# A nanobody against ribosomal protein uL14

The starting design is a nanobody that sits against strands and loops of large ribosomal subunit protein uL14 from Nautilia profundicola.

Target sequence: MIQPFTRLKVADNSGAKEIMCIKVLGGSKRRYASVGDIIVASVKKALPNGKIKKGQVVKAVIVRTKKEVQRENGSLIRFDDNAAVIIDAKKEPIGTRIFGPIAREVRYEGFQKITSLAPEVL

Starting design: QLQLVESGGGLVQAGGSMRLSCAASGFTDNILVGWHRQAPGKQRELVAKILGPTPDVDDSVKGRFTISRDNTKNTVYLQMNSLKVEDTAVYYCAALDFRGNYADEYWGQGTQVTVSS

Computed backbone of the complex, before any changes:
């Protein structure tokens, strides 16, 4: 479950390595986020001298979850980690590379550039 | 800067009630406070959170646990009712203080809750 206090790996080369969710976007009653959703997060680990600093507030799109995602045909997919990609105000990735597989729901939610940079879309 | 002190833990029989307190040196309106627990051999999990007047309680304890805030005492409470043996854990208070483009995370030292059958 992705909610405030949840930690996520950063699946890009933006310079952030780990973030923690502080707010789930998408409505006043929204409790959890899943793949393709946007969160507001605090950076918990970052490369030294990078553009993104520890403690900084960023927006990120969720690209993997440990929690199962149900597809229309009834099949389930889950990943080994919770991971996100850092985005700017225009919903564009800040990094130039995406690490690891990306849930295909990310494409359906309008993040085609992120999925195009990923090595694998599941 | 922000210091969190949990209190109210202890031993209680199954079916009983207990109230945990998280006192702080000062809560502001934008501080999100969460109660977490960690049972032996398990990962720490969020059980309830509150931002301003708006509580949210995890489904696993919904109907049994209630979170509330007393701004005059700078204290957040976790009321635990109908306690079960599986509620045995160390309970931690945590706060997320996000101001401008930066956020800070604060944790208490934890308080033990033991539910006996």
């Amino acid at each position: 479950m992705i909610q405030p206090f949840t930690r996520l790996k950063v699946a890009d080369n933006s310079g952030a390595k780990e973030i923690m969710c502080i707010k789930v976007l998408g409505g006043s009653k929204r409790r959890y986020a899943s793949v393709g959703d946007i969160i507001v997060a605090s950076v918990k680990k970052a490369l030294p001298n990078g553009k993104i600093k520890k403690g900084q507030v960023v927006k990120a799109v969720i690209v993997r979850t440990k929690k199962e995602v149900q597809r229309e045909n009834g099949s389930l997919i889950r990943f080994d980690d919770n991971a996100a990609v850092i985005i700017d105000a225009k919903k564009e990735p800040i990094g130039t590379r995406i690490f690891g597989p990306i849930a295909r729901e990310v494409r359906y939610e309008g993040f085609q550039k992120i999925t195009s940079l990923a090595p694998e879309v599941l | 800067q922000l210091q969190l002190v949990e209190s109210g833990g202890g031993l209680v029989q199954a079916g009983g009630s207990m109230r945990l307190s998280c006192a702080a040196s000062g809560f502001t309106d934008n501080i999100l406070v969460g109660w977490h627990r960690q049972a032996p051999g398990k990962q720490r999990e969020l059980v309830a959170k509150i931002l301003g007047p708006t509580p949210d309680v995890d489904d696993s304890v919904k109907g049994r646990f209630t979170i509330s805030r007393d701004n005059t005492k700078n204290t957040v409470y976790l009321q635990m009712n109908s306690l079960k043996v599986e509620d045995t854990a160390v309970y931690y208070c945590a706060a997320l203080d996000f101001r401008g483009n930066y956020a800070d995370e604060y944790w208490g030292q934890g308080t033990q809750v033991t539910v006996s059958s």

All structures and binding outcomes here are predicted, not measured. Numbering runs sequentially along each chain, without an antibody scheme, and residues belong to the binder unless marked as the target's.

L32, H36, L46, A94 and L96 surround target F5, while L96 and F98 cover target I22. In CDR3, N101 and A103 make backbone hydrogen bonds with target V57 and G55. D56 and D59 form salt bridges with target R31, and E105 with target R7 and K44.

## The CDR2 edge and the surface around target F5

The first candidate is L51->F + D104->S, in CDR2 and CDR3, where neither original residue touches the target steadily. The pair seems favorable to predicted binding and becomes the incumbent, the best design so far and the base for the next candidate. Neither new residue makes steady contact, though D56 now packs against target R31 and W107 against target F5. The benefit may be indirect, and neither replacement can be credited alone.

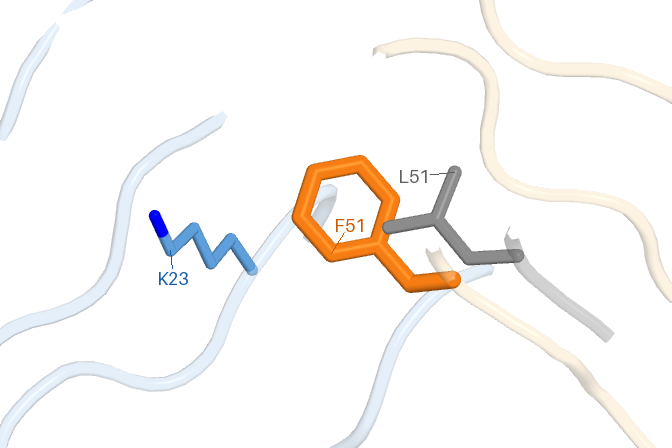
L51->F near target K23, with the old side chain gray, the new one orange and the target blue. Dashes in these pictures mark polar contacts in a single prediction; the description keeps to bonds found in a majority of the models.

G34->Y replaces a CDR1 glycine that grazes target F5. In our computational screen, it is predicted to weaken binding severely. No reliable pose emerges; plausibly, a ring has no room so close to target F5.

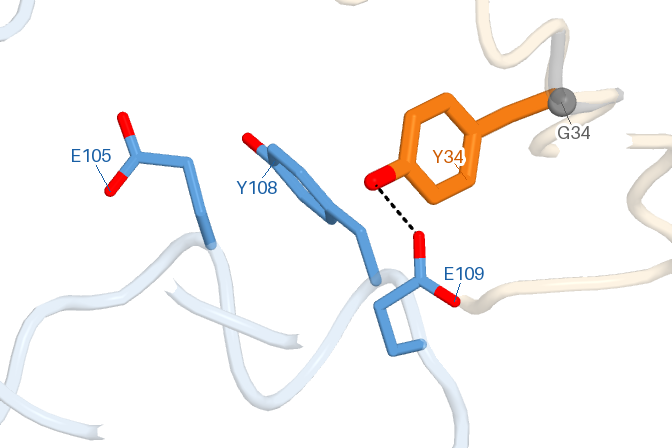
G34->Y, with the old binder overlaid on the new pose, near target E105, Y108 and E109.

## Salt bridges and neighboring packing

E105->V removes a CDR3 glutamate that pairs with target K44 and rests on target M20. For modelled binding, this is harmful. Valine still reaches target M20, but the salt bridge goes and W107 leaves target F5. Lost charge is the likely cause.

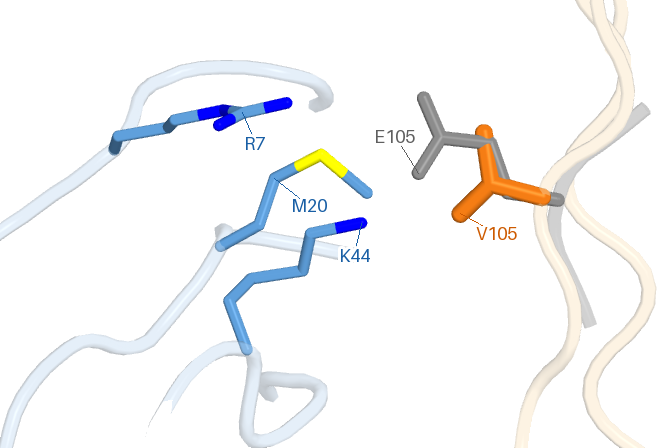
E105->V beside target R7, M20 and K44.

D56->W + L96->W + Y102->Q changes a salt-bridge partner of target R31, a leucine on target F5, M20 and I22, and a tyrosine along target K53, G55 and Q56. Predicted affinity falls sharply, and the binder cannot be placed with confidence. Crowding at 96 or lost charge at 56 could contribute, but the effects cannot be separated.

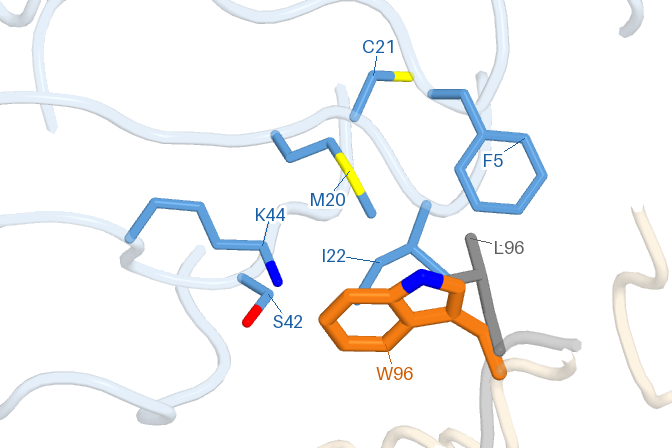
L96->W among target F5, M20, I22 and K44.

Y102->R + E105->D replaces that same tyrosine and shortens the acid facing target K44. The pair seems inconsequential for predicted binding, so the incumbent stays. R102 keeps the packing on target G55 and Q56 and hydrogen-bonds to the backbone of target K54. D105 bridges target R7 and K44, suggesting that charge matters more than length here.

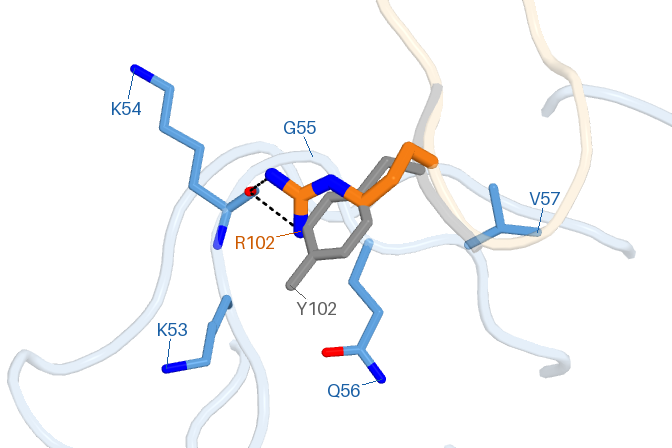
Y102->R along target K53 through V57.

## CDR3 along the target strands

P53->D + N101->Y + A103->L changes a CDR2 proline with no steady contact and the residues bonded to the backbone of target V57 and G55. The screen predicts slightly stronger binding, and this becomes the incumbent. Both backbone bonds persist. Y101 adds packing and a hydrogen bond with target Q56, L103 reaches target I22 and S42, and F98 gains target K23, while D53 finds no steady partner. The added coverage may explain the small gain.

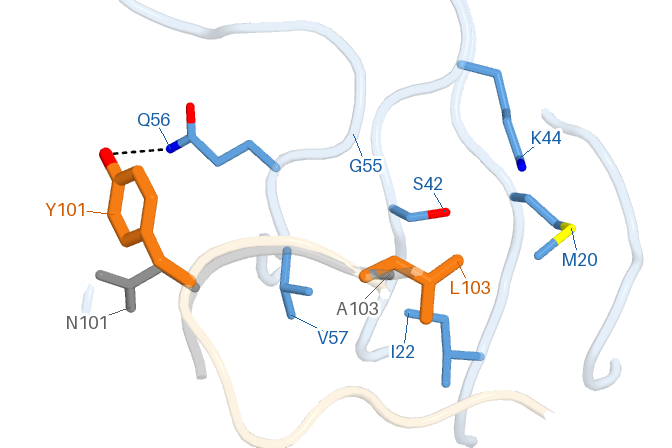
A103->L and N101->Y near target I22, S42, G55, Q56 and V57.

L96->I + Y101->N + L103->A alters the leucine on target F5 and M20 and removes the new side chains on target Q56, I22 and S42. For computed binding, this is inconsequential, and it is not kept. The backbone bonds survive, and I96 and L32 pick up target I22, perhaps offsetting the lost packing.

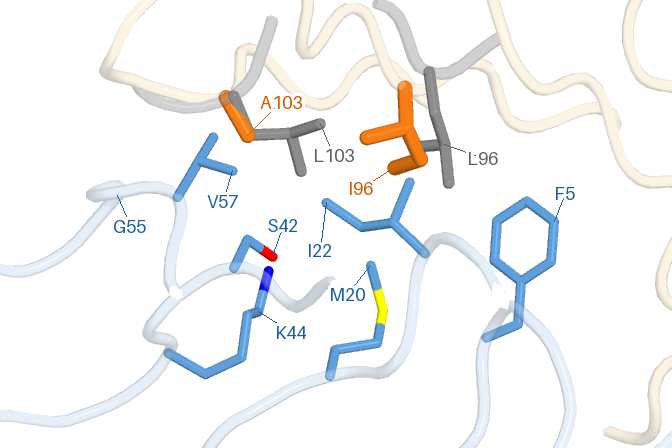
L103->A and L96->I near target F5, M20, I22 and S42.

D53->S + L103->A changes an aspartate without steady contact and trims the leucine on target I22 and S42. Expected affinity is about unchanged, and the incumbent stands. A103 keeps its bond to target G55 while L96 takes up target I22, so leucine at 103 appears dispensable.

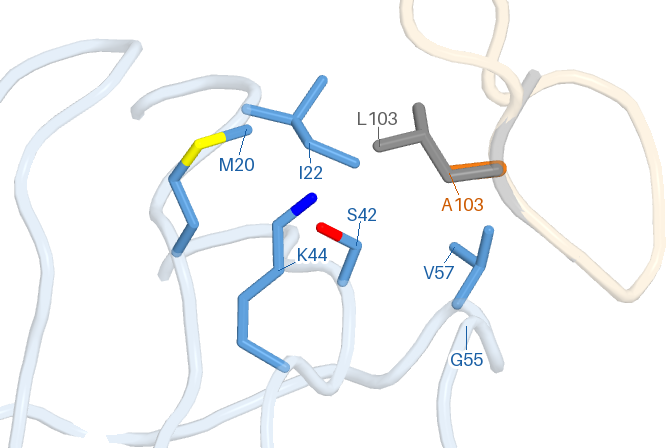
L103->A beside target I22, S42 and G55.

L96->I + F98->I + L103->A alters side chains that together cover target F5, M20, I22, K23 and S42. The combination seems unfavorable to predicted binding. I98 touches target I22, V40 and V57 but not K23, I96 misses target M20, and D59 loses its salt bridge. Suspicion falls on position 98, since the other replacements are tolerated in earlier combinations.

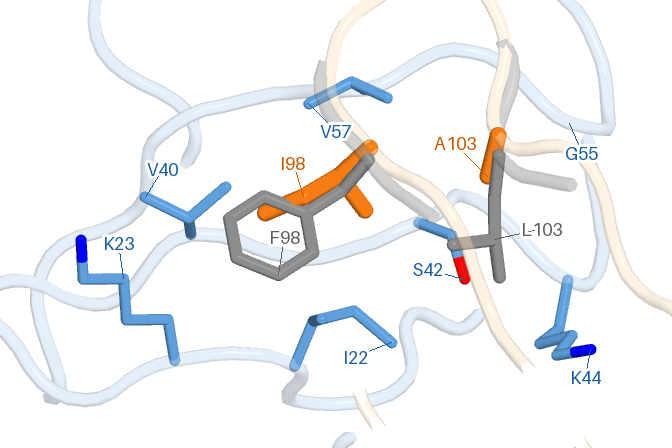
L103->A and F98->I near target I22, K23, V40 and S42.

E105->Q swaps the acid paired with target K44 for a neutral amide of similar size. The screen predicts far weaker binding, with no dependable pose. Alongside the valine and aspartate results, this points to a need for negative charge, though the contacts do not explain why glutamine costs more than valine.

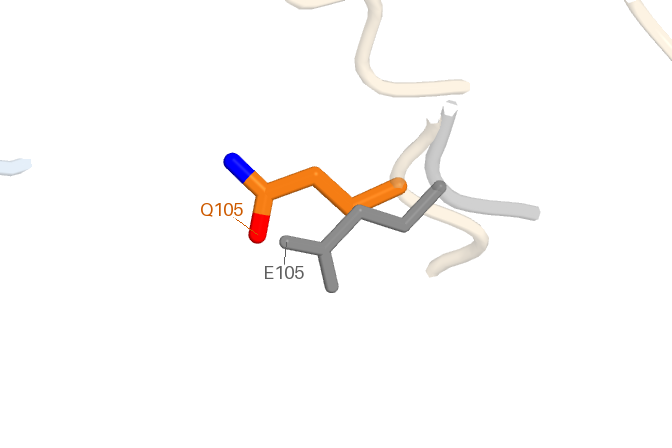
E105->Q, with the old binder overlaid on the new pose and no target residue near enough to draw.

L103->V shortens the residue that lies on target I22 and S42 and bonds to target G55. For modelled binding, it is harmful. Valine retains only target I22, and Y101 loses its hold on target Q56. Since the smaller alanine keeps the backbone bond, branching close to the backbone is a likelier problem than size.

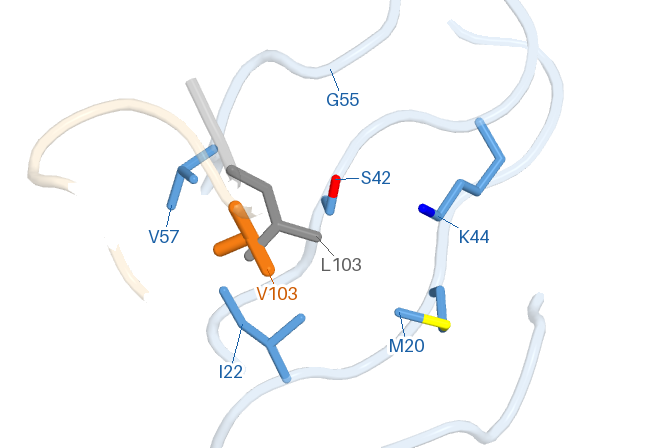
L103->V beside target I22, S42 and G55.

## CDR2 and CDR3 around target K23

D56->N + F98->D + Y102->L changes residues that touch target R31, target I22 and K23, and target G55 and Q56, respectively. Predicted affinity is reduced. D98 forms a salt bridge with target K23, but the binder shifts, N56 and L102 lack steady contacts, and D59 loses target R31. The new charge pair apparently cannot repay those losses.

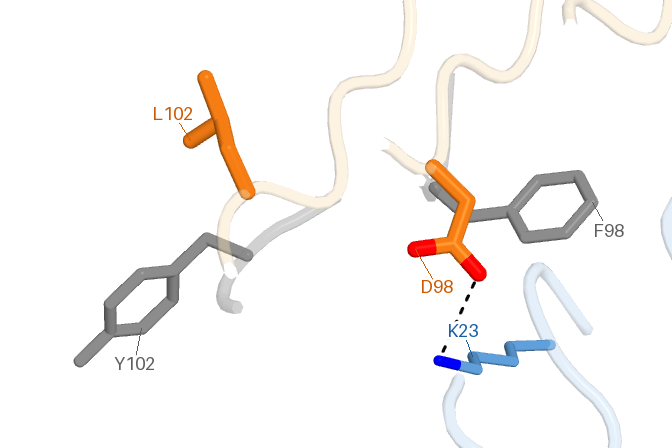
F98->D and Y102->L, with target K23 and the old binder overlaid on the new pose.

F98->I alone removes the ring lying on target I22 and K23. It seems unfavorable to predicted binding. Isoleucine keeps target I22 but loses K23, and Y101 releases target Q56, although T54 gains a hydrogen bond to target K29. The ring probably both spans the patch and steadies CDR3.

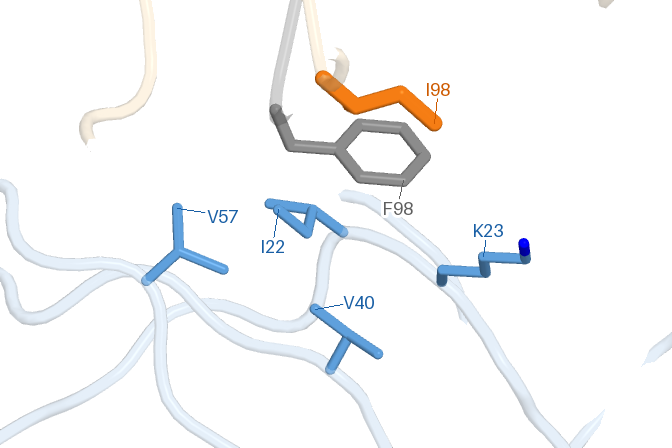
F98->I near target I22, K23, V40 and V57.

F51->L + Y101->N + L103->A restores starting residues in place of a ring that brushes target K23 and the side chains on target Q56, I22 and S42. The screen predicts weaker binding. L51 contacts target K23 and the backbone bonds hold, but L96 and W107 leave target F5. The reversions at 101 and 103 are tolerated alongside L96->I, which suggests, without isolating it, a role for the ring at 51.

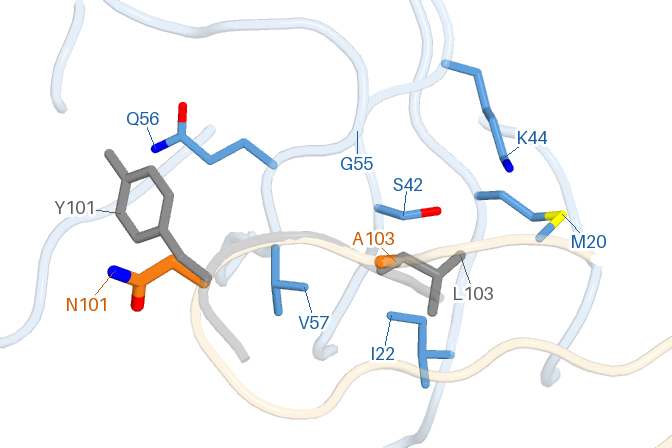
L103->A and Y101->N near target I22, S42, Q56 and V57.

F51->Y adds a hydroxyl to the ring at the edge of target K23. For computed binding, it is beneficial, and it enters the incumbent. Y51 now packs against that lysine, with no other contact changing. Leucine also touches it, so contact alone seems insufficient; a ring with a polar tip may better suit lysine's long chain and charged end.

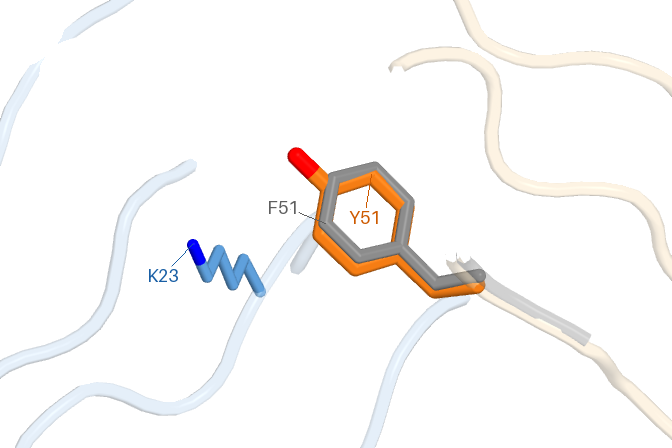
F51->Y beside target K23.

F98->I, now with Y51 present, again replaces the ring on target I22 and K23. Predicted affinity is greatly reduced. I98 touches target I22 and V57, while Y101 loses target Q56 and L103 loses its backbone bond to target G55. Y51 apparently cannot substitute for the support F98 gives the loop.

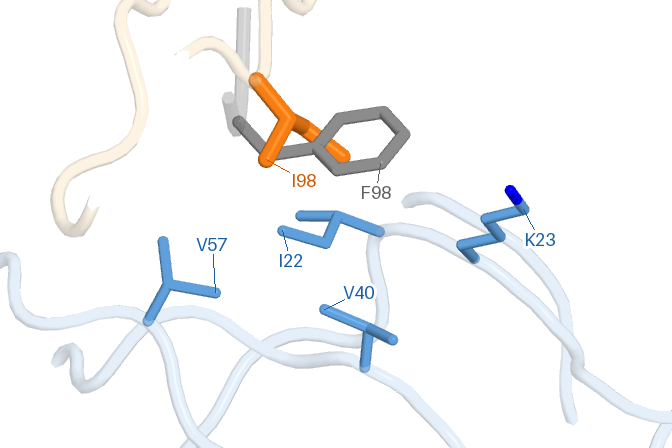
F98->I in the Y51 design, near target I22, K23, V40 and V57.

## The whole interface

The best design carries L51->Y + P53->D + N101->Y + A103->L + D104->S. It is predicted to bind far better than the start, through a confidently modelled interface.

Final design: QLQLVESGGGLVQAGGSMRLSCAASGFTDNILVGWHRQAPGKQRELVAKIYGDTPDVDDSVKGRFTISRDNTKNTVYLQMNSLKVEDTAVYYCAALDFRGYYLSEYWGQGTQVTVSS

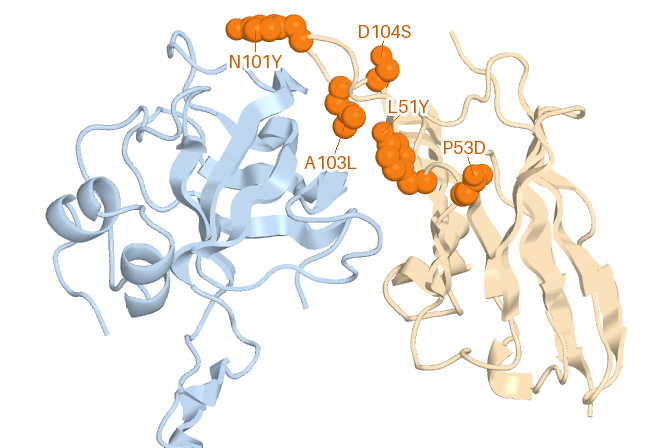
The final complex, with the target pale blue, the binder pale orange and side chains that differ from the start as orange spheres.

The predictions favor an acid at 105 facing target K44, phenylalanine at 98 across target I22 and K23, and tyrosine at 51 against target K23. They also favor keeping the packing around target F5, with glycine at 34 and an aliphatic residue at 96, and the backbone bonds from 101 and 103 to target V57 and G55. Asparagine or tyrosine serves at 101, and alanine or leucine at 103. Acids at 56 and 59 appear to suit target R31, though neither is tested alone. The changes they most clearly disfavor are a bulky ring at 34, a neutral residue at 105, isoleucine at 98 and valine at 103.